The starting design was a nanobody directed against a ribosomal protein S18 acetylase RimI-like enzyme from Runella.

Target sequence: MEITLRPYELSDRTALEEIFMMNTPKYFDPKELGDFLEYLDIFGDDYVVAVVDRRIVGGGGYWVRSFDQQGGLSWAFVHPDFQGTGVGKELALYRIDQIRQSGVAKTILVETSQHSFGFYEKLGFKLLNRQIDYWAKGIDLYSAVLEL

Starting nanobody: QVQLQESGGGLVAAGGSLRLSCAASGNIRKIHVVGWYRQAPGKERELVASIVRVGLTGYADSVKGRFTISRDNAKNTVYLAMASLKPEDTAVYYCAADLSPRGGLRSRDNDEFHYWGQGTQVTVSS

Predicted starting complex, target first:
Amino acid sequence: MEITLRPYELSDRTALEEIFMMNTPKYFDPKELGDFLEYLDIFGDDYVVAVVDRRIVGGGGYWVRSFDQQGGLSWAFVHPDFQGTGVGKELALYRIDQIRQSGVAKTILVETSQHSFGFYEKLGFKLLNRQIDYWAKGIDLYSAVLEL
Amino acid sequence: QVQLQESGGGLVAAGGSLRLSCAASGNIRKIHVVGWYRQAPGKERELVASIVRVGLTGYADSVKGRFTISRDNAKNTVYLAMASLKPEDTAVYYCAADLSPRGGLRSRDNDEFHYWGQGTQVTVSS
């Protein structure tokens, strides 16, 4: 299976909306859809999409902040049929590498859920904090950091 | 909507200390980072300290070792403890906050935070 990563384009928005909703309610609360779409509209230049056989199958964003030398991962999700196939790992490794190549960040922050933390832990992220029901009832905040 | 209210400013002698408070209210779950800016007369506003939701902090070189930013999660309040104050620390200090990482800042730009307090004056006499 060949996975292609490329920048988000406005034409991808509807497909990403559909995939986001397929990841609810387990990984995201449906109420967060508005926040995600607003994020794409304002910060879409910082979003990466994953493509398999000309089909969008997932995405994720990243950021770097020079003042406090921190980077971060945001809004990552994968189409259910492509979960466990390496798409999420490719998206994460690419974004981590871009942050590292910036030469600015000393740490990478991810704010995720109990459902996805194990994935980041395998990539070397260490848990700093958790808050029960932070995102929604049944969806906890897991805040984790990767030292660069 | 997020509202921020600063308190704790005032007049203090050089070498003295103050603690500023920034109380947050409204839809505070979206706040990713809180920062303290200052603006001295005739100067541009500068970010001097920041704290992200998980407790990671940043400081401007001019205040490292003298200023400490901290957070009380139970009170939704961020503090700036300022020690060894100098006349050049005289400024209006503003609390500012920006959005959750899920609706976060562009990677190259954190110059403007989305929410701002009204400011509190700190005056350090020689």

Structures and binding outcomes were all computed, not measured. Residues are numbered sequentially along each chain, without an antibody scheme.

In CDR1, Arg29 lay against target Trp135, and Lys30 paired with target Asp35. In CDR2, Arg53 formed a salt bridge with target Glu111, while CDR3's Arg102 reached target Phe28, Glu32, Trp75 and Trp135. Framework Leu47 rested on target Phe67. Each variant was compared with the baseline, the best design up to that point.

For V54A, the predicted binding verdict was favorable. In CDR2, valine had touched target Leu109, Leu128 and Ser143. Alanine kept Leu109 and made a backbone hydrogen bond to target Asn129, while binder Leu56 took over Leu128. The smaller side chain probably let the loop settle closer. V54A entered the baseline.

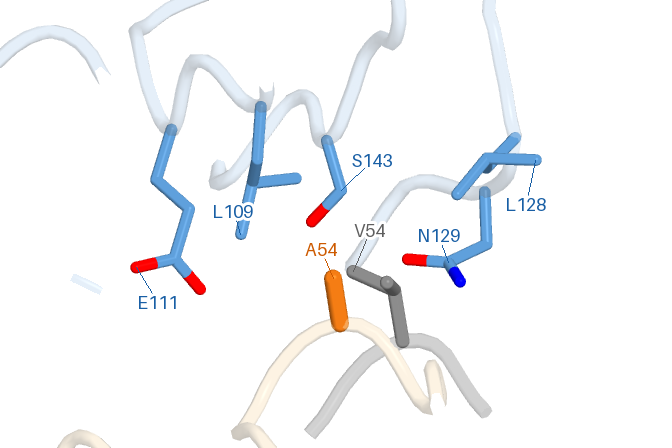
V54A near target Leu109, Leu128 and Asn129, with the old side chain gray, the new one orange and target residues blue. Dashes in these pictures mark polar contacts in a single prediction; the text goes by what most predictions agree on, which may be fewer bonds.

The computed effect of G103D was favorable for binding. This CDR3 glycine had offered a backbone hydrogen bond to target Asp46. As the nanobody repositioned, aspartate met target Arg65 and hydrogen-bonded to Ser66 and the backbone of Ser66 and Phe67, plausibly anchoring its carboxylate on that loop. Binder Arg29 also gained a salt bridge to target Asp29, although Lys30 lost its bridge to Asp35. The edit was kept.

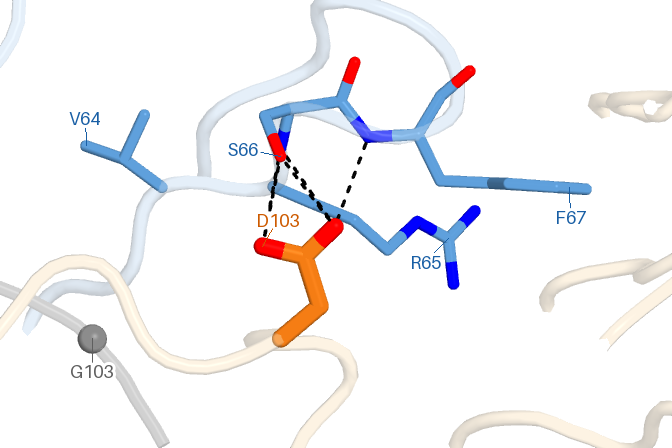
G103D beside target Arg65, Ser66 and Phe67, with the old binder overlaid on the new pose.

The V33I variant showed improved binding in the prediction. Valine in CDR1 had only grazed target Arg65, whereas the longer isoleucine rested against it, probably filling spare room. Binder Pro101 and Asp103 gained backbone hydrogen bonds to target Arg65 and Val64, respectively. V33I joined the earlier edits.

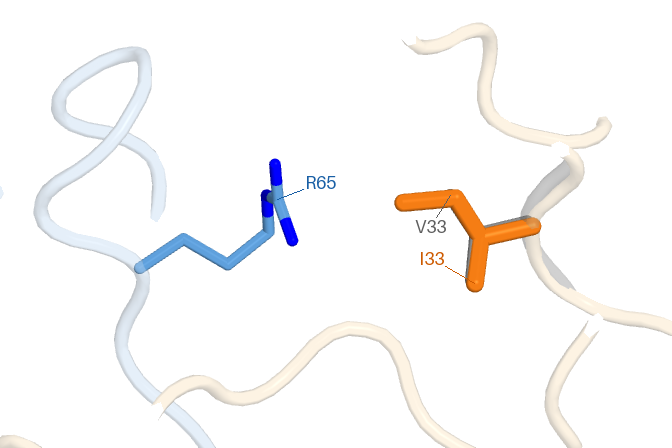
V33I beside target Arg65.

Introducing R29S lowered the predicted affinity. Arginine had bridged to target Asp29 and lain against Tyr134 and Trp135. Serine, short and uncharged, made only a backbone hydrogen bond to Tyr134, and the binder moved. Arginine stayed.

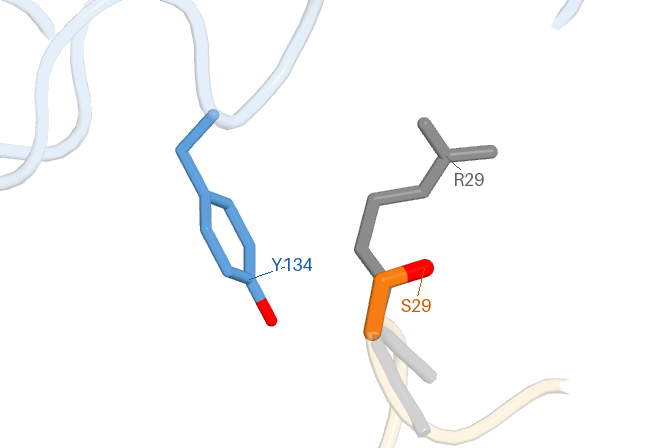
R29S near target Tyr134, with the old binder overlaid on the new pose.

In the F113V variant, the modelled hold on the target was much weaker. This CDR3 phenylalanine had merely brushed target Arg65, and valine found a contact with target Ile42. However, binder Asn27 and Lys30 lost touch with target Asp35. The ring may have supported the binder's own loop structure, and it was retained.

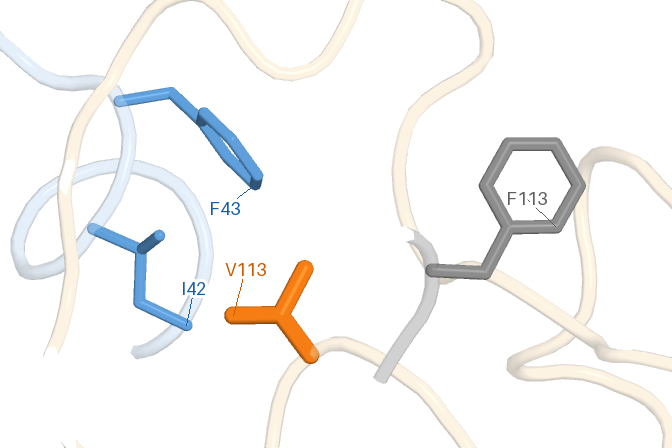
F113V near target Ile42 and Phe43, with the old binder overlaid on the new pose.

As far as predicted binding went, Y59F was detrimental. With or without its hydroxyl, this CDR2 ring only skimmed target Phe67. Binder Arg106 and Arg108 lost salt bridges to target Asp46 and Asp45, but the local contacts did not explain why. The edit was dropped.

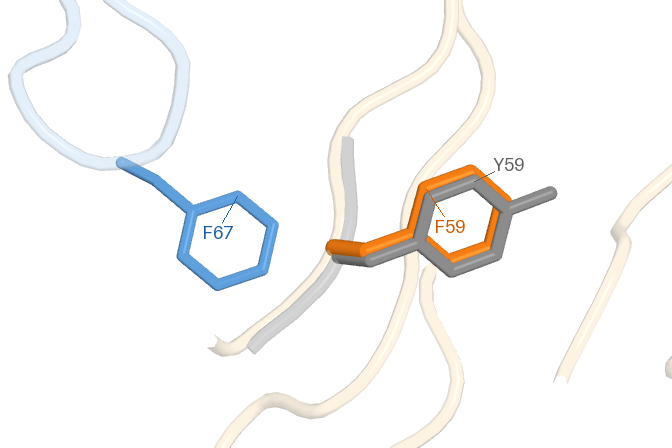
Y59F beside target Phe67.

For K30Y, the computed verdict was strongly unfavorable. The baseline's lysine touched target Asp35 and formed a salt bridge with Glu38. Tyrosine lay against target Trp135 instead, and the binder shifted. An aromatic contact apparently could not replace a positive charge beside that acidic helix, so lysine remained.

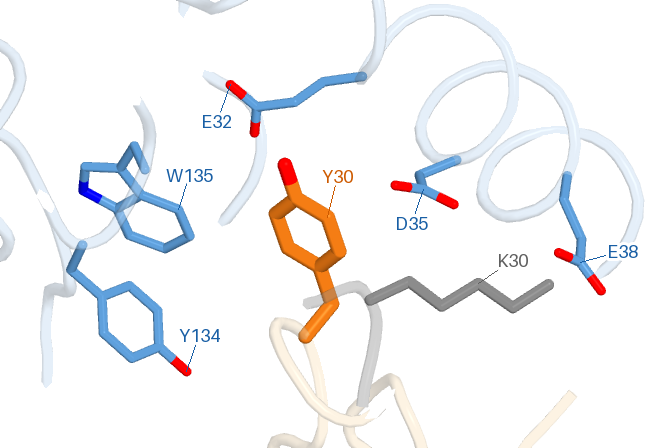
K30Y among target Asp35, Glu38 and Trp135.

The predicted effect of R53A on binding was severely unfavorable. Arginine had paired with target Glu111 while nestling against Tyr134, Trp135 and Leu141. With alanine, the complex could not be modelled reliably, so its contacts were unknown. Removing both charge and bulk probably cost an anchor, and the baseline stood.

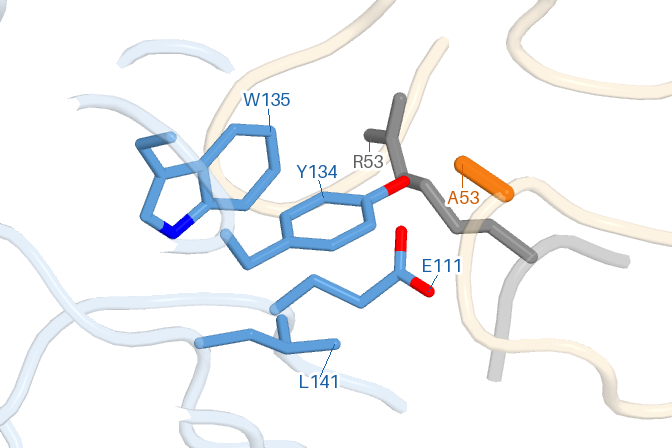
R53A with target Glu111, Tyr134, Trp135 and Leu141.

The R29Q variant showed reduced binding in the model and was set aside. Glutamine is longer than serine, yet it too made only a backbone hydrogen bond to target Tyr134 in an altered pose. Neutral polarity seemed no substitute for arginine's contacts with target Asp29 and Trp135.

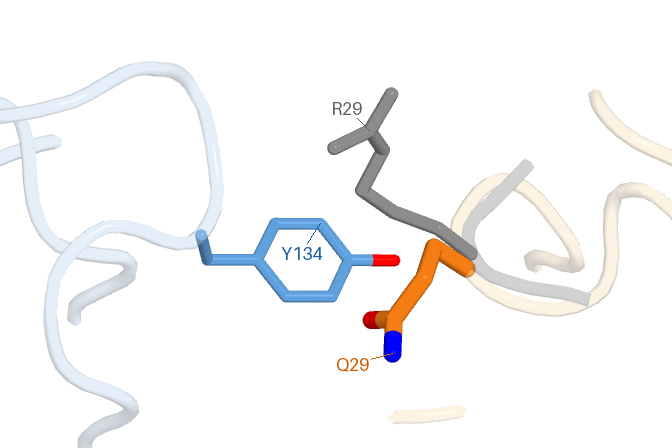
R29Q near target Tyr134, with the old binder overlaid on the new pose.

Introducing R106L sharply lowered the expected affinity. This CDR3 arginine had bridged to target Asp46, touched Tyr62 and Val64, and hydrogen-bonded to the Tyr62 backbone. Leucine made no lasting contact, presumably lacking the reach and charged tip this site suited. It was not adopted.

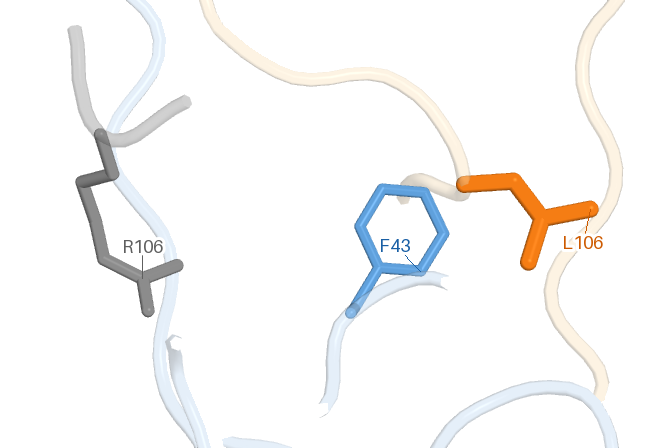
R106L with target Phe43, with the old binder overlaid on the new pose.

With S100N, the binder's predicted hold was weaker. Serine in CDR3 had rested on target Phe43, and asparagine added Trp63. Yet binder Arg29 lost its bonds to target Asp29 and Trp135, suggesting that the extra bulk disturbed the fit elsewhere. Serine was kept.

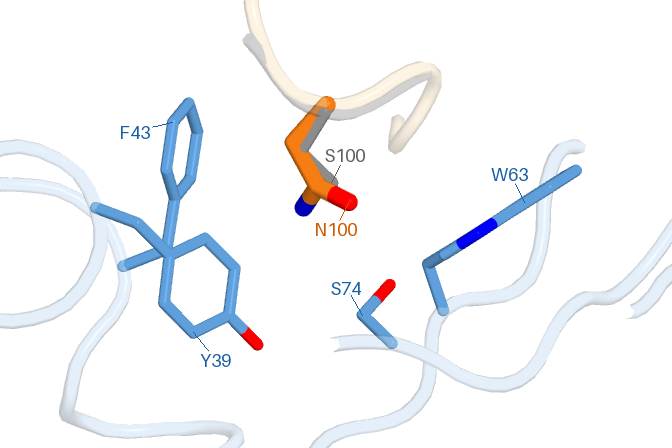
S100N near target Phe43 and Trp63.

In terms of modelled binding, R29F was highly detrimental. Phenylalanine leaned on target Tyr134 and bonded to it through the backbone, but the Asp29 salt bridge and Trp135 contacts disappeared as the binder moved. Like serine and glutamine, it lacked the charge that probably secured this position. The baseline was unchanged.

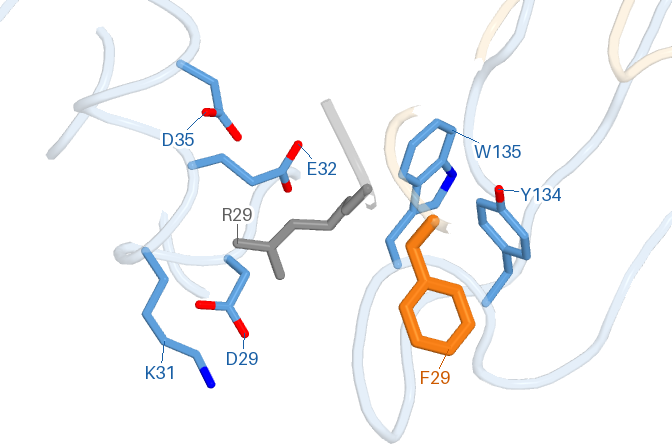
R29F among target Asp29, Tyr134 and Trp135.

For S100G, the predicted verdict was unfavorable, and the edit was discarded. Glycine gave up serine's contact with target Phe43 and may have loosened the loop. Together with the asparagine result, this suggested a site suited to a small side chain.

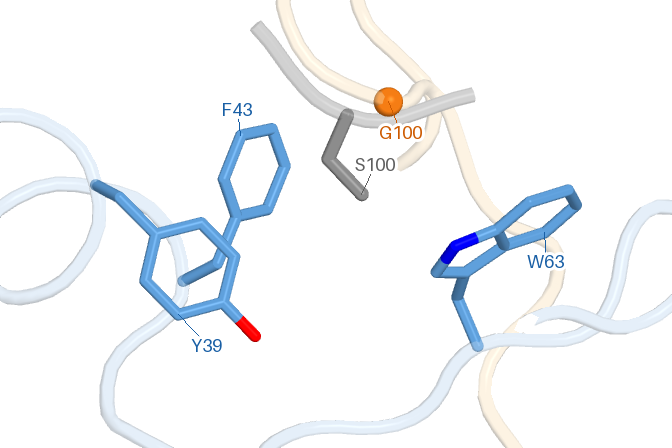
S100G near target Tyr39, Phe43 and Trp63.

The computed effect of F113I was markedly unfavorable for binding. Isoleucine lost phenylalanine's faint touch on target Arg65 and found no stable replacement, while binder Arg29 lost its salt bridge. As with valine, the penalty exceeded what direct contacts explained, again suggesting a structural role for the ring, which stayed.

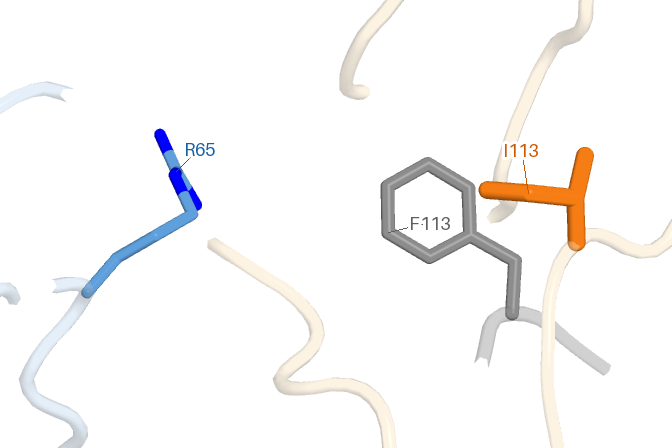
F113I near target Arg65.

The H114D variant showed greatly reduced binding in the prediction. Histidine in CDR3 had lain against target Ile42 and Phe43. Aspartate held no persistent contact, and the nanobody sat differently. A short, charged side chain probably suited this hydrophobic patch on an acidic helix poorly, and histidine was retained.

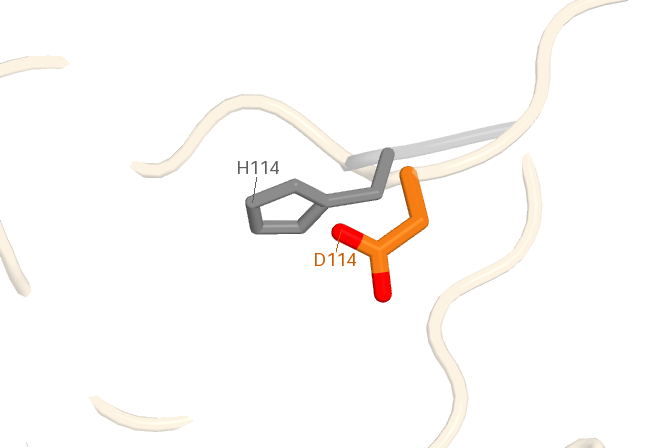
H114D, with the old binder overlaid on the new pose and no target residue close enough to draw.

Introducing K30E lowered the predicted affinity substantially. Glutamate left target Asp35 and Glu38 for Tyr134 as the binder shifted. Repulsion may have contributed, though tyrosine's result suggested that losing the positive charge was costly in itself. The edit was not kept.

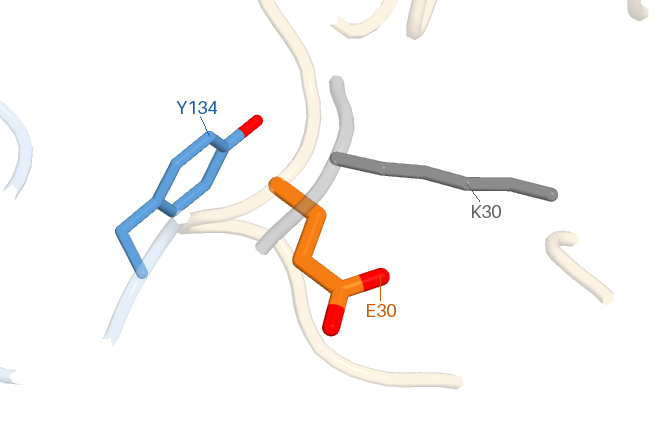
K30E near target Tyr134, with the old binder overlaid on the new pose.

The best design combined V54A, G103D and V33I. Its interface was confidently modelled, and its predicted binding was far better than the starting design's.

Final nanobody: QVQLQESGGGLVAAGGSLRLSCAASGNIRKIHIVGWYRQAPGKERELVASIVRAGLTGYADSVKGRFTISRDNAKNTVYLAMASLKPEDTAVYYCAADLSPRDGLRSRDNDEFHYWGQGTQVTVSS

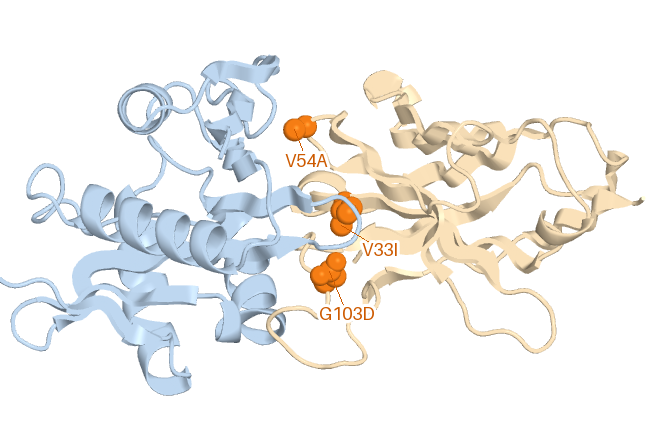
The final complex, with the target pale blue, the binder pale orange and side chains that differ from the start as orange spheres.

Against this target, the predictions favored long, positive side chains facing its acidic residues: binder Arg29 at target Asp29, Lys30 at Glu38, Arg53 at Glu111 and Arg106 at Asp46, with the arginines also contacting aromatic neighbors. Around target Arg65 and Ser66, they favored a hydrogen-bonding aspartate at binder position 103 and a hydrophobic isoleucine at 33. Small residues suited binder positions 54 and 100, with alanine against target Leu109 and serine against Phe43, while binder His114 covered target Ile42 and Phe43.

The predictions argued against neutralizing those positive residues, placing an acid at binder position 30 or 114, and enlarging or removing the Ser100 side chain. They also favored preserving binder Phe113 and Tyr59, even though both scarcely met the target.